# Side-chain swaps in a minibinder against a halobacterial DCD domain-containing protein

The target was a DCD domain-containing protein from Halobacteria.

Target sequence: MGYWKFTCTWDTERECMIRRLFGNHEDTTDEGEKLAIEENDTLFLHRMMRKDSDRHGYLLGPFVAVSDAQENINPNAWSHLGSIDWQVEIDWVETVYSLDLDNWLEKTEPPAEITQYAQKFSDVSGIYLEGQLKNEGQIIIDYP

Starting minibinder sequence: GKDIIDKALDLVDKIKDKFKEKAKLSENLDEDAKDILYSGAMDVFYLFLSGKFSEENLDEIVDEGIKDLLEKLAESNDEEIREEAKKSLEEVKQ

Computed backbone of the complex, before any changes:
């Protein structure tokens, strides 16, 4: 089981949630690793702030992959922003949290830096981040 | 189709506008305040996605979230926004 992060902005987040779809321009992480997300992998979403903001944004999750990642699951998604073609269908099966990264980084030294865009975490880092979401985050989607 | 997606996207903007109105924020928001406002609107939007409210109850849900939003705005980098948020916080604490 893998732990991965995608990134959104205020322009793309709404569409992520309406379509239940995460997407990236590249099929690789910021560090060049293949975004080989598989069904049932754990996903996080980084809501990055506007270009001129000093804020780190928010980490959202956990989400679950309900497909393997592949090209053009929904070719109409984000069509006005260019090619966000590498996609994975997502859902949530338990409570989803939002963690304010600026407040969190003041109190915590994370085991891995959260990069700007797409990222893969080790199991240790992924489990740690999920725990931090549950312990320090705010609920945004309650478990039914 | 696309009309349904556009209407859902418009809801986020409606929530954002209601927060801005209730927070009594000036029209000249810096980028930090815009990000805080958007983030608050998305938190409410997630409640909508969860089935926790309809558009009919939007004002009540915004009223429940305004204190947390104002507390974040009171730490904004812009002095005018900080003072506006602190003033609005005093009104909400009543």
């Amino acid at each position: 089981m893998g732990y991965w992060k995608f990134t959104c902005t205020w322009d793309t987040e709404r569409e992520c949630m309406i379509r239940r779809l995460f997407g990236n321009h590249e099929d690789t992480t910021d560090e060049g690793e293949k975004l080989a997300i598989e069904e049932n992998d754990t996903l996080f979403l980084h809501r990055m702030m506007r270009k001129d903001s000093d804020r780190h944004g928010y980490l959202l999750g956990p989400f679950v992959a309900v497909s393997d990642a592949q090209e053009n699951i929904n070719p109409n998604a984000w069509s006005h922003l260019g090619s966000i073609d590498w996609q994975v269908e997502i859902d949530w099966v338990e409570t989803v949290y939002s963690l304010d990264l600026d407040n969190w980084l003041e109190k915590t030294e994370p085991p891995a830096e959260i990069t700007q865009y797409a990222q893969k975490f080790s199991d240790v880092s992924g489990i740690y981040l999920e725990g931090q979401l549950k312990n320090e985050g705010q609920i945004i989607i309650d478990y039914p | 189709g696309k009309d349904i997606i556009d209407k859902a996207l418009d809801l986020v903007d409606k929530i954002k506008d209601k927060f801005k109105e209730k927070a009594k924020l000036s029209e000249n928001l810096d980028e930090d305040a815009k990000d805080i406002l958007y983030s608050g609107a998305m938190d409410v939007f997630y409640l909508f996605l969860s089935g926790k409210f309809s558009e009919e109850n939007l004002d009540e849900i915004v009223d429940e979230g305004i204190k947390d939003l104002l507390e974040k705005l009171a730490e904004s980098n812009d002095e005018e926004i900080r003072e506006e948020a602190k003033k609005s916080l005093e009104e909400v604490k009543q």

All structures and changes in binding described here were predicted by computer, and none was measured experimentally.

## The contacts around target Arg14, Met17 and Ile18

The first variant changed binder valine 12, which lay against target Arg14, to glutamate. It underperformed the starting design by a wide margin in silico, and no reliable binding pose emerged. Although glutamate can pair with arginine, this position may have needed a compact nonpolar group against the hydrocarbon part of that side chain.

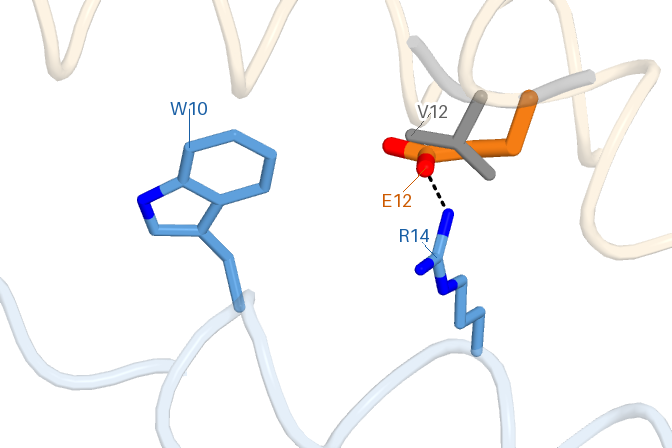
Binder valine 12 to glutamate, with the old side chain in gray, the new one in orange, and target Trp10 and Arg14 in blue. Dashes in these pictures mark polar contacts in a single prediction; the text follows the consensus of the predictions, so the two can differ.

Next, binder aspartate 13 to valine was combined with leucine 49 to phenylalanine. The aspartate had formed a salt bridge with target Arg14, and the leucine had touched target Met17. In silico the pair greatly underperformed the starting design, which remained the parent. The complex could not be modelled with confidence, leaving the effect of each swap unresolved.

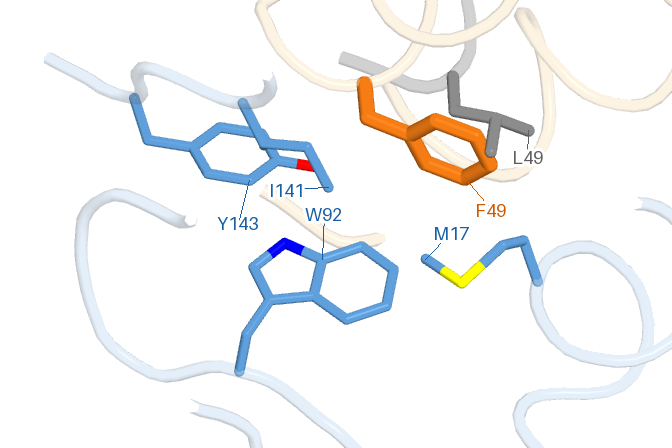
Binder leucine 49 to phenylalanine, with target Met17, Trp92, Ile141 and Tyr143.

Alanine 8 to methionine and leucine 9 to methionine were made together in the binder's first helix. Both original residues touched target Ile18, and the leucine also met target Arg14 through packing and a backbone hydrogen bond. This variant outperformed the parent in silico and replaced it. The methionines kept those contacts, and Met9 also reached target Glu15. Elsewhere, binder Lys72 gained a hydrogen bond to target Tyr58, while binder Asp32 stopped packing against target Arg55. The longer, flexible side chains may have covered the target helix better, although neither swap was tested alone.

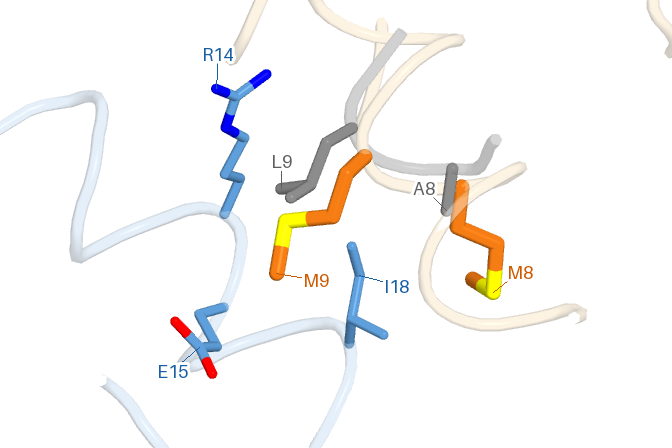
Binder alanine 8 to methionine and leucine 9 to methionine, with target Arg14, Glu15 and Ile18.

On the new parent, binder leucine 49 to tyrosine was paired with isoleucine 61 to asparagine. The leucine rested on target Met17, whereas the isoleucine, in the third helix, made no consistent target contact. The result was severe underperformance in silico, with no dependable pose. A hydroxyl in a nonpolar site, or an asparagine that weakened the binder's own fold, could have been responsible.

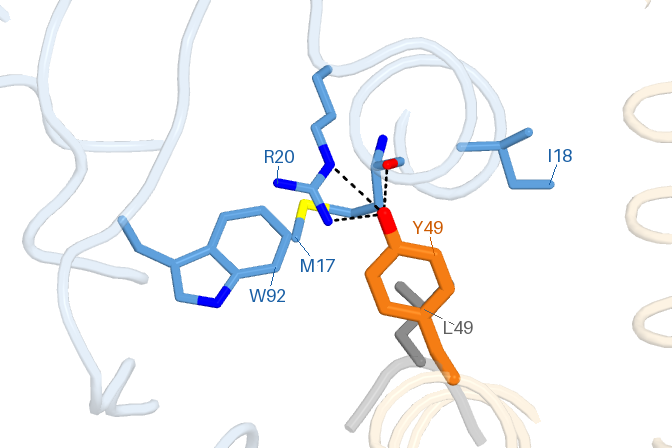
Binder leucine 49 to tyrosine, with target Met17, Ile18, Arg20 and Trp92.

## The central patch and its charged flanks

In the binder's second helix, aspartate 35 to glutamate accompanied tyrosine 46 to aspartate. Asp35 had touched target Met49 and Arg50 and hydrogen-bonded to the latter's backbone. Tyr46 had hydrogen-bonded to target Glu13 and lain against target Met17, Ile140 and Ile141. The variant heavily underperformed in silico, and its placement was uncertain. Trading a ring for a negative charge near target Glu13 was plausibly costly, though the other swap may have contributed.

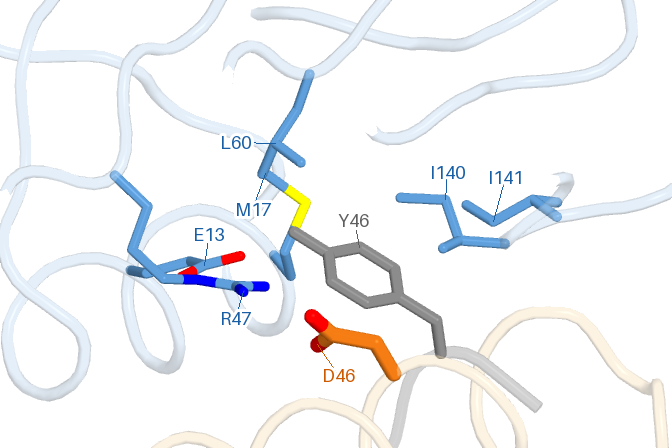
Binder tyrosine 46 to aspartate, laid onto the parent's pose, with target Glu13, Met17, Arg47, Leu60, Ile140 and Ile141.

A single swap, binder aspartate 13 to glutamate, lengthened the side chain that formed a salt bridge with target Arg14. It underperformed the parent by a large margin in silico. The glutamate still made the salt bridge, so the contacts did not explain the loss.

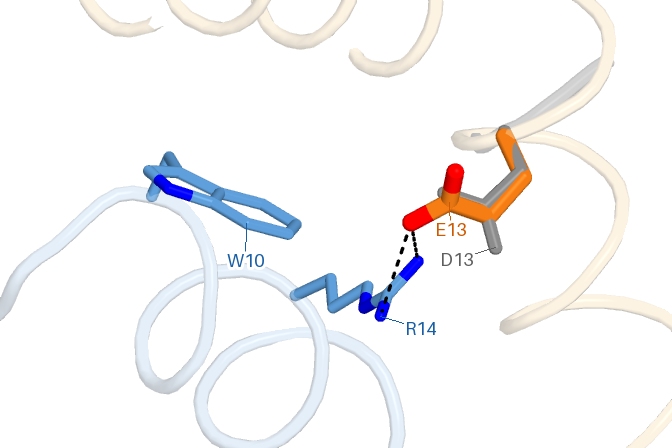
Binder aspartate 13 to glutamate, with target Trp10 and Arg14.

Binder methionine 42 to phenylalanine was tried with tyrosine 46 to methionine. Met42 had sat against target Glu13 and Arg14, while Tyr46 had linked target Glu13 to the nonpolar patch around target Met17. In silico, this combination strongly underperformed and gave no trustworthy pose. A rigid ring may have crowded position 42, and methionine at 46 lacked the hydroxyl that made the hydrogen bond.

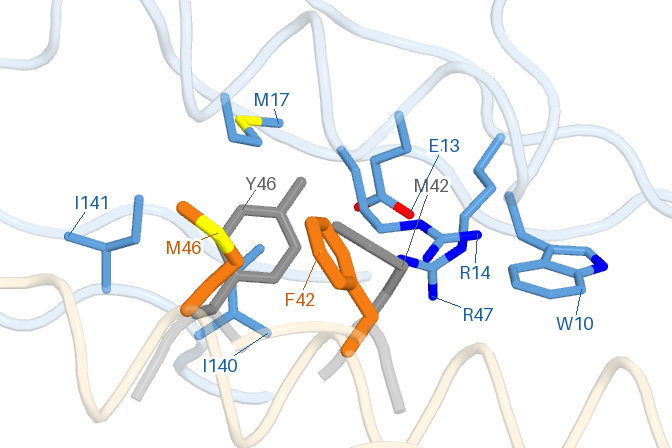
Binder methionine 42 to phenylalanine and tyrosine 46 to methionine, with target Trp10, Glu13, Arg14, Met17 and nearby residues.

## The face of the target helix from Trp10 to Arg19

Another variant carried binder methionine 9 to asparagine and phenylalanine 45 to isoleucine. Both parent residues touched target Ile18, and the methionine also contacted target Arg14 and Glu15. It underperformed sharply in silico, and the binder could not be placed reliably. Either swap might have thinned the nonpolar cover over target Ile18.

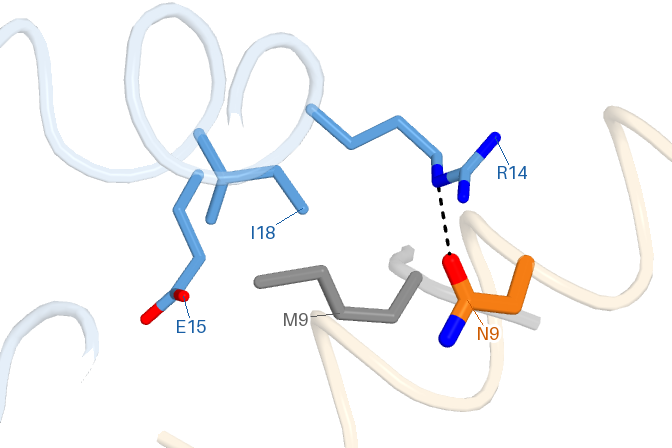
Binder methionine 9 to asparagine, with target Arg14, Glu15 and Ile18.

Binder methionine 9 to glutamate then altered, by itself, the residue spanning target Arg14, Glu15 and Ile18. This variant greatly underperformed the parent in silico. The glutamate still touched target Arg14 and Ile18, but lost the backbone hydrogen bond and sat near the negative charge of target Glu15, suggesting repulsion. Contacts from binder Asp43, Ser50 and Lys72 to target Arg47, Ile141 and Tyr58, respectively, also disappeared.

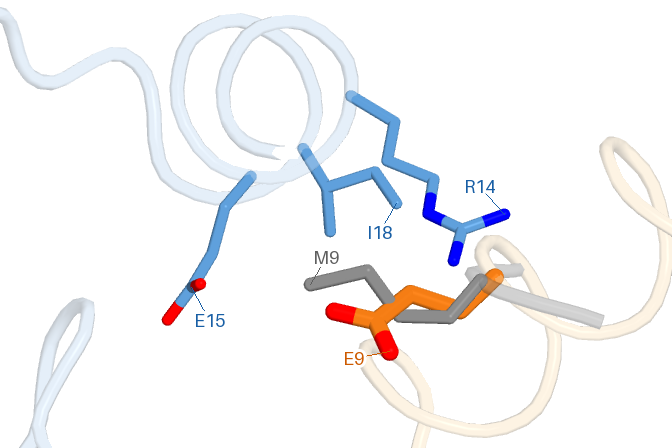
Binder methionine 9 to glutamate, with target Arg14, Glu15 and Ile18.

Binder isoleucine 5 to leucine and valine 12 to glutamine changed residues that lay on target Ile18 and Arg14, respectively. Together they underperformed badly in silico, yielding no credible pose. As with the earlier glutamate, a longer polar side chain may have suited position 12 poorly, but the leucine's share was unknown.

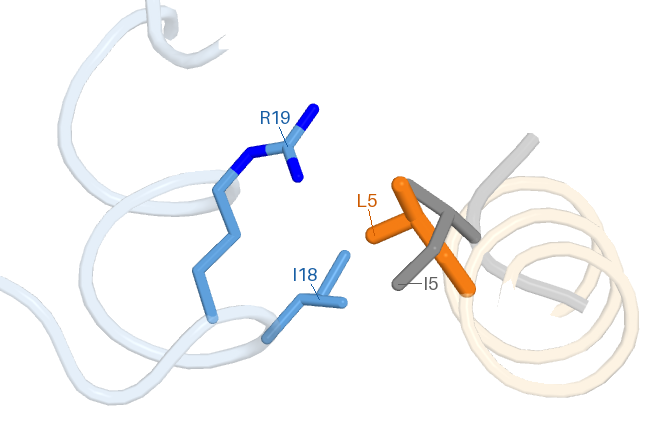
Binder isoleucine 5 to leucine, with target Ile18 and Arg19.

Binder methionine 8 to phenylalanine was coupled with tyrosine 38 to phenylalanine. In the parent, the methionine contacted target Ile18 and the tyrosine contacted target Trp10. Underperformance in silico was pronounced, and the binding mode was left undefined. Added bulk at position 8 or loss of the hydroxyl at 38 were possible causes.

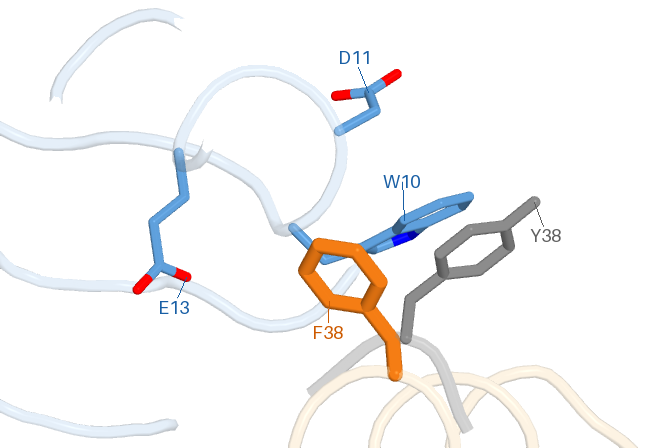
Binder tyrosine 38 to phenylalanine, with target Trp10, Asp11 and Glu13.

## The target Met17 and Ile141 patch and the surrounding rim

Binder leucine 49 to arginine and lysine 52 to glutamine replaced residues touching target Met17 and Asp142, respectively. The variant underperformed the parent substantially in silico. Binder Arg49 came close to the likewise positive target Arg20, Gln52 made no lasting target contact, and binder Ser50 left target Ile141. Charge repulsion at a largely nonpolar site probably contributed, as may the lost contact at position 52.

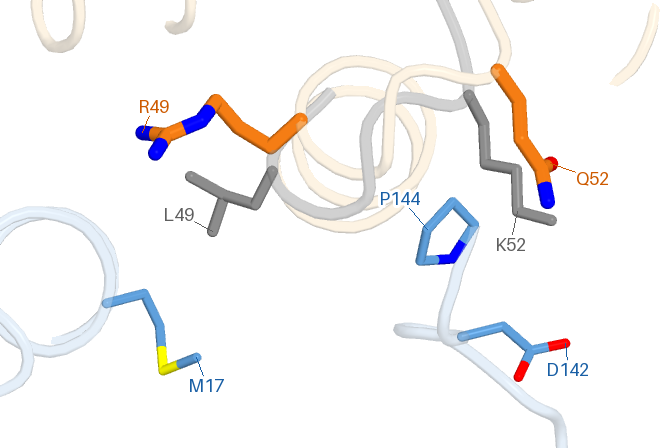
Binder leucine 49 to arginine and lysine 52 to glutamine, with target Met17, Asp142 and Pro144.

Binder tyrosine 46 to valine was tested alone, at the residue that hydrogen-bonded to target Glu13 and leaned on target Met17, Ile140 and Ile141. In silico it underperformed severely, with no convincing pose. Nonpolar character alone was apparently insufficient here, pointing to a need for tyrosine's reach, its hydroxyl, or both.

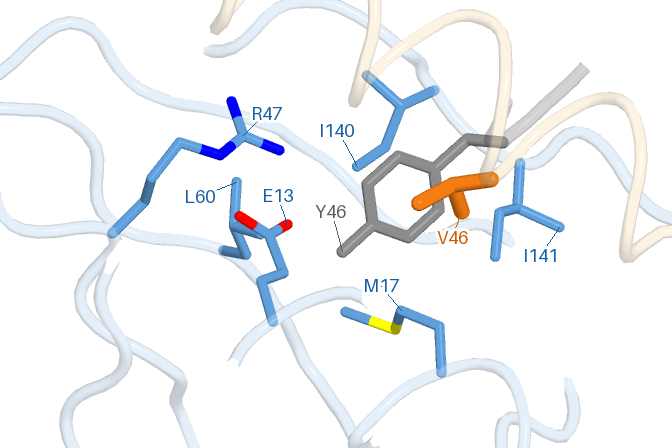
Binder tyrosine 46 to valine, with target Glu13, Met17, Arg47, Leu60, Ile140 and Ile141.

Binder methionine 9 to leucine, a reversion, was joined with lysine 72 to glutamate. The methionine had contacted target Arg14, Glu15 and Ile18, and the lysine had hydrogen-bonded to target Tyr58. This variant underperformed in silico, though not drastically. Binder Leu9 still met target Arg14 and Ile18 but lacked the backbone hydrogen bond and the contact with target Glu15, while binder Glu72 only grazed target Tyr58. Losses at either position could have accounted for the decline.

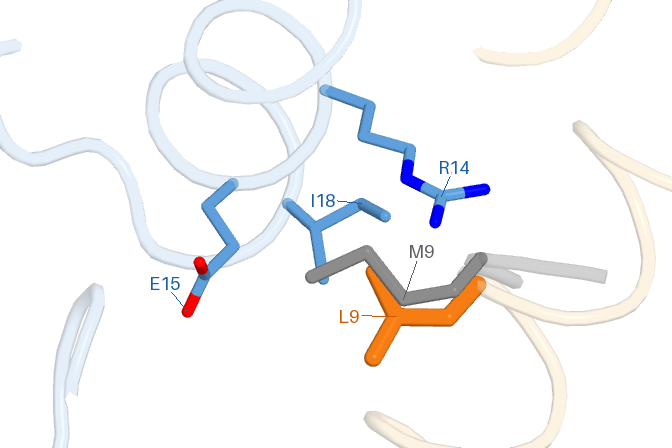
Binder methionine 9 to leucine, with target Arg14, Glu15 and Ile18.

Binder glutamate 31 to leucine came with methionine 42 to valine. The glutamate had formed a salt bridge with target Arg50, and the methionine had rested on target Glu13 and Arg14. The pair underperformed by a wide margin in silico and could not be positioned with confidence. Leucine could not supply the charge pairing, and valine may have been too short to fill the methionine's space.

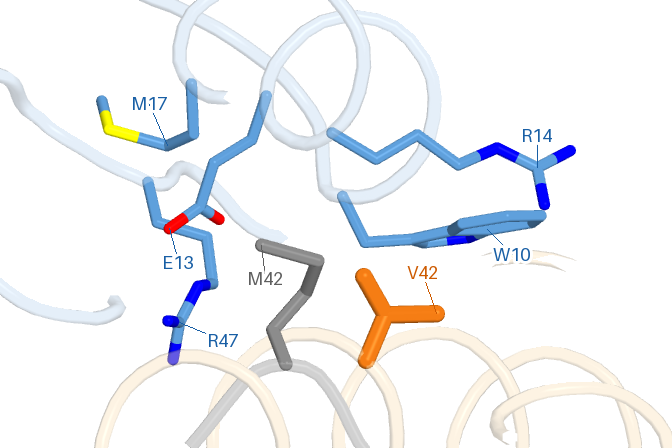
Binder methionine 42 to valine, laid onto the parent's pose, with target Trp10, Glu13, Arg14, Met17 and Arg47.

Binder lysine 34 to glutamine was combined with leucine 49 to phenylalanine. The lysine had no persistent target contact, and the leucine touched target Met17. In silico the variant outperformed the parent, and both swaps were carried forward. Binder Phe49 reached target Trp92 and Ile141 as well as Met17, while binder Gln34 just brushed target Arg50. Binder Tyr38 gained a hydrogen bond to target Glu13, and binder Ser50 exchanged its contact with target Ile141 for a hydrogen bond to the backbone of target Asp142. The ring plausibly filled the nonpolar patch more fully, although its effect was not isolated.

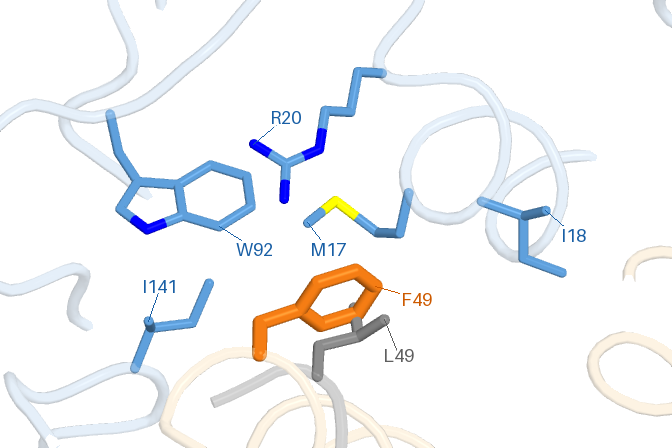
Binder leucine 49 to phenylalanine, with target Met17, Ile18, Arg20, Trp92 and Ile141.

## The target arginines at 14, 47 and 55

Binder aspartate 13 to valine was now made alone, replacing the salt-bridge partner of target Arg14. It outperformed the parent in silico and became the new parent. The valine made only glancing contact with that arginine. Elsewhere, binder Val12 met target Trp10, binder Ile36 met target Arg55, and binder Ser39 hydrogen-bonded to target Arg47. Binder Asp35 lost its salt bridge to target Arg50, and binder Tyr38 its hydrogen bond to target Glu13. The gain may have come from a small resettling of the whole interface. Val13 and Phe49 had together fared very poorly in the starting design, so their value appeared to depend on one or more of the swaps at binder positions 8, 9 and 34.

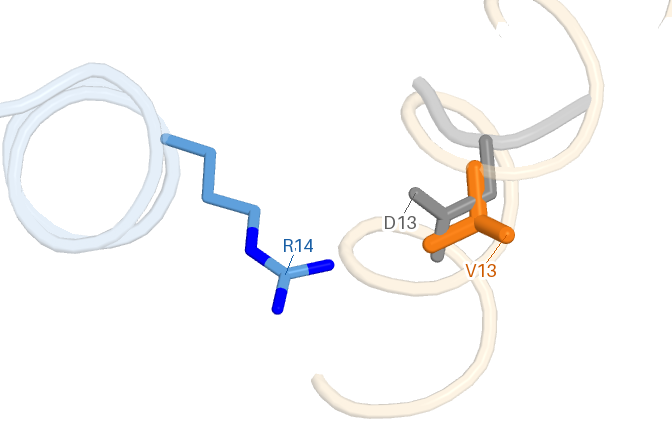
Binder aspartate 13 to valine, with target Arg14.

Binder aspartate 43 to glutamate was paired with glutamate 75 to methionine. Asp43 had formed a salt bridge with target Arg47, and the backbone of Glu75 had hydrogen-bonded to target Arg55. The variant greatly underperformed in silico, produced no reliable pose and was not kept. The salt bridge may have required the shorter acid, but the two swaps could not be separated.

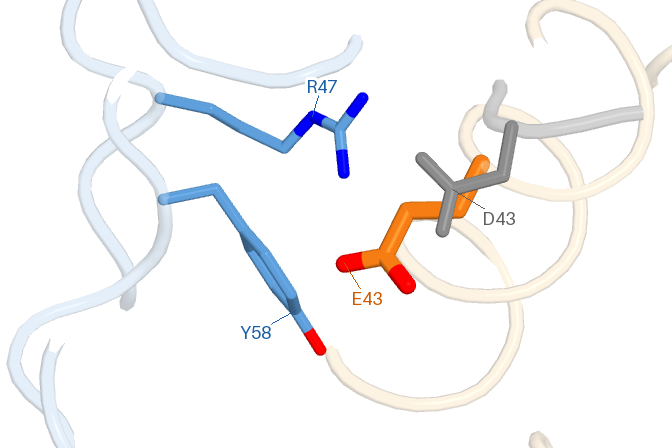
Binder aspartate 43 to glutamate, laid onto the parent's pose, with target Arg47 and Tyr58.

## The interface as a whole

The best design carried alanine 8 to methionine, leucine 9 to methionine, aspartate 13 to valine, lysine 34 to glutamine and leucine 49 to phenylalanine. It far outperformed the starting design in silico, and its interface was predicted with confidence.

Final minibinder sequence: GKDIIDKMMDLVVKIKDKFKEKAKLSENLDEDAQDILYSGAMDVFYLFFSGKFSEENLDEIVDEGIKDLLEKLAESNDEEIREEAKKSLEEVKQ

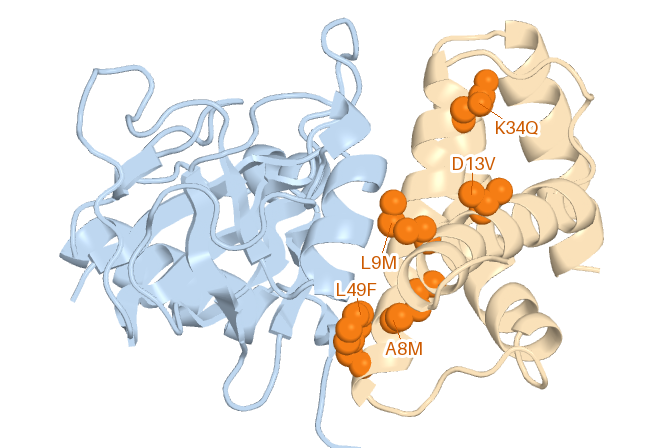
The final complex, with the target in pale blue, the binder in pale orange and the side chains that differ from the start as orange spheres.

The predictions favored a nonpolar binder face over target Trp10, Arg14 and Ile18, made of Ile5, methionines at 8, 9 and 42, a compact Val12, Phe45 and the ring of Tyr38. At the target Met17 and Ile141 patch they favored aromatic binder residues, with Tyr46 hydrogen-bonding to target Glu13 and Phe49 reaching target Trp92. Binder acids at 31, 32, 35 and 43 engaged target Arg50, Arg55 and Arg47, and binder Lys72 paired with target Asp100. The salt bridge from binder position 13 was dispensable, with valine preferred once the other swaps were present.

The clearest things to avoid in the binder, judging from single swaps, were glutamate at 9, 12 or 13 and a small side chain such as valine at 46. Paired swaps argued more tentatively against arginine or tyrosine at 49 and against replacing Met42.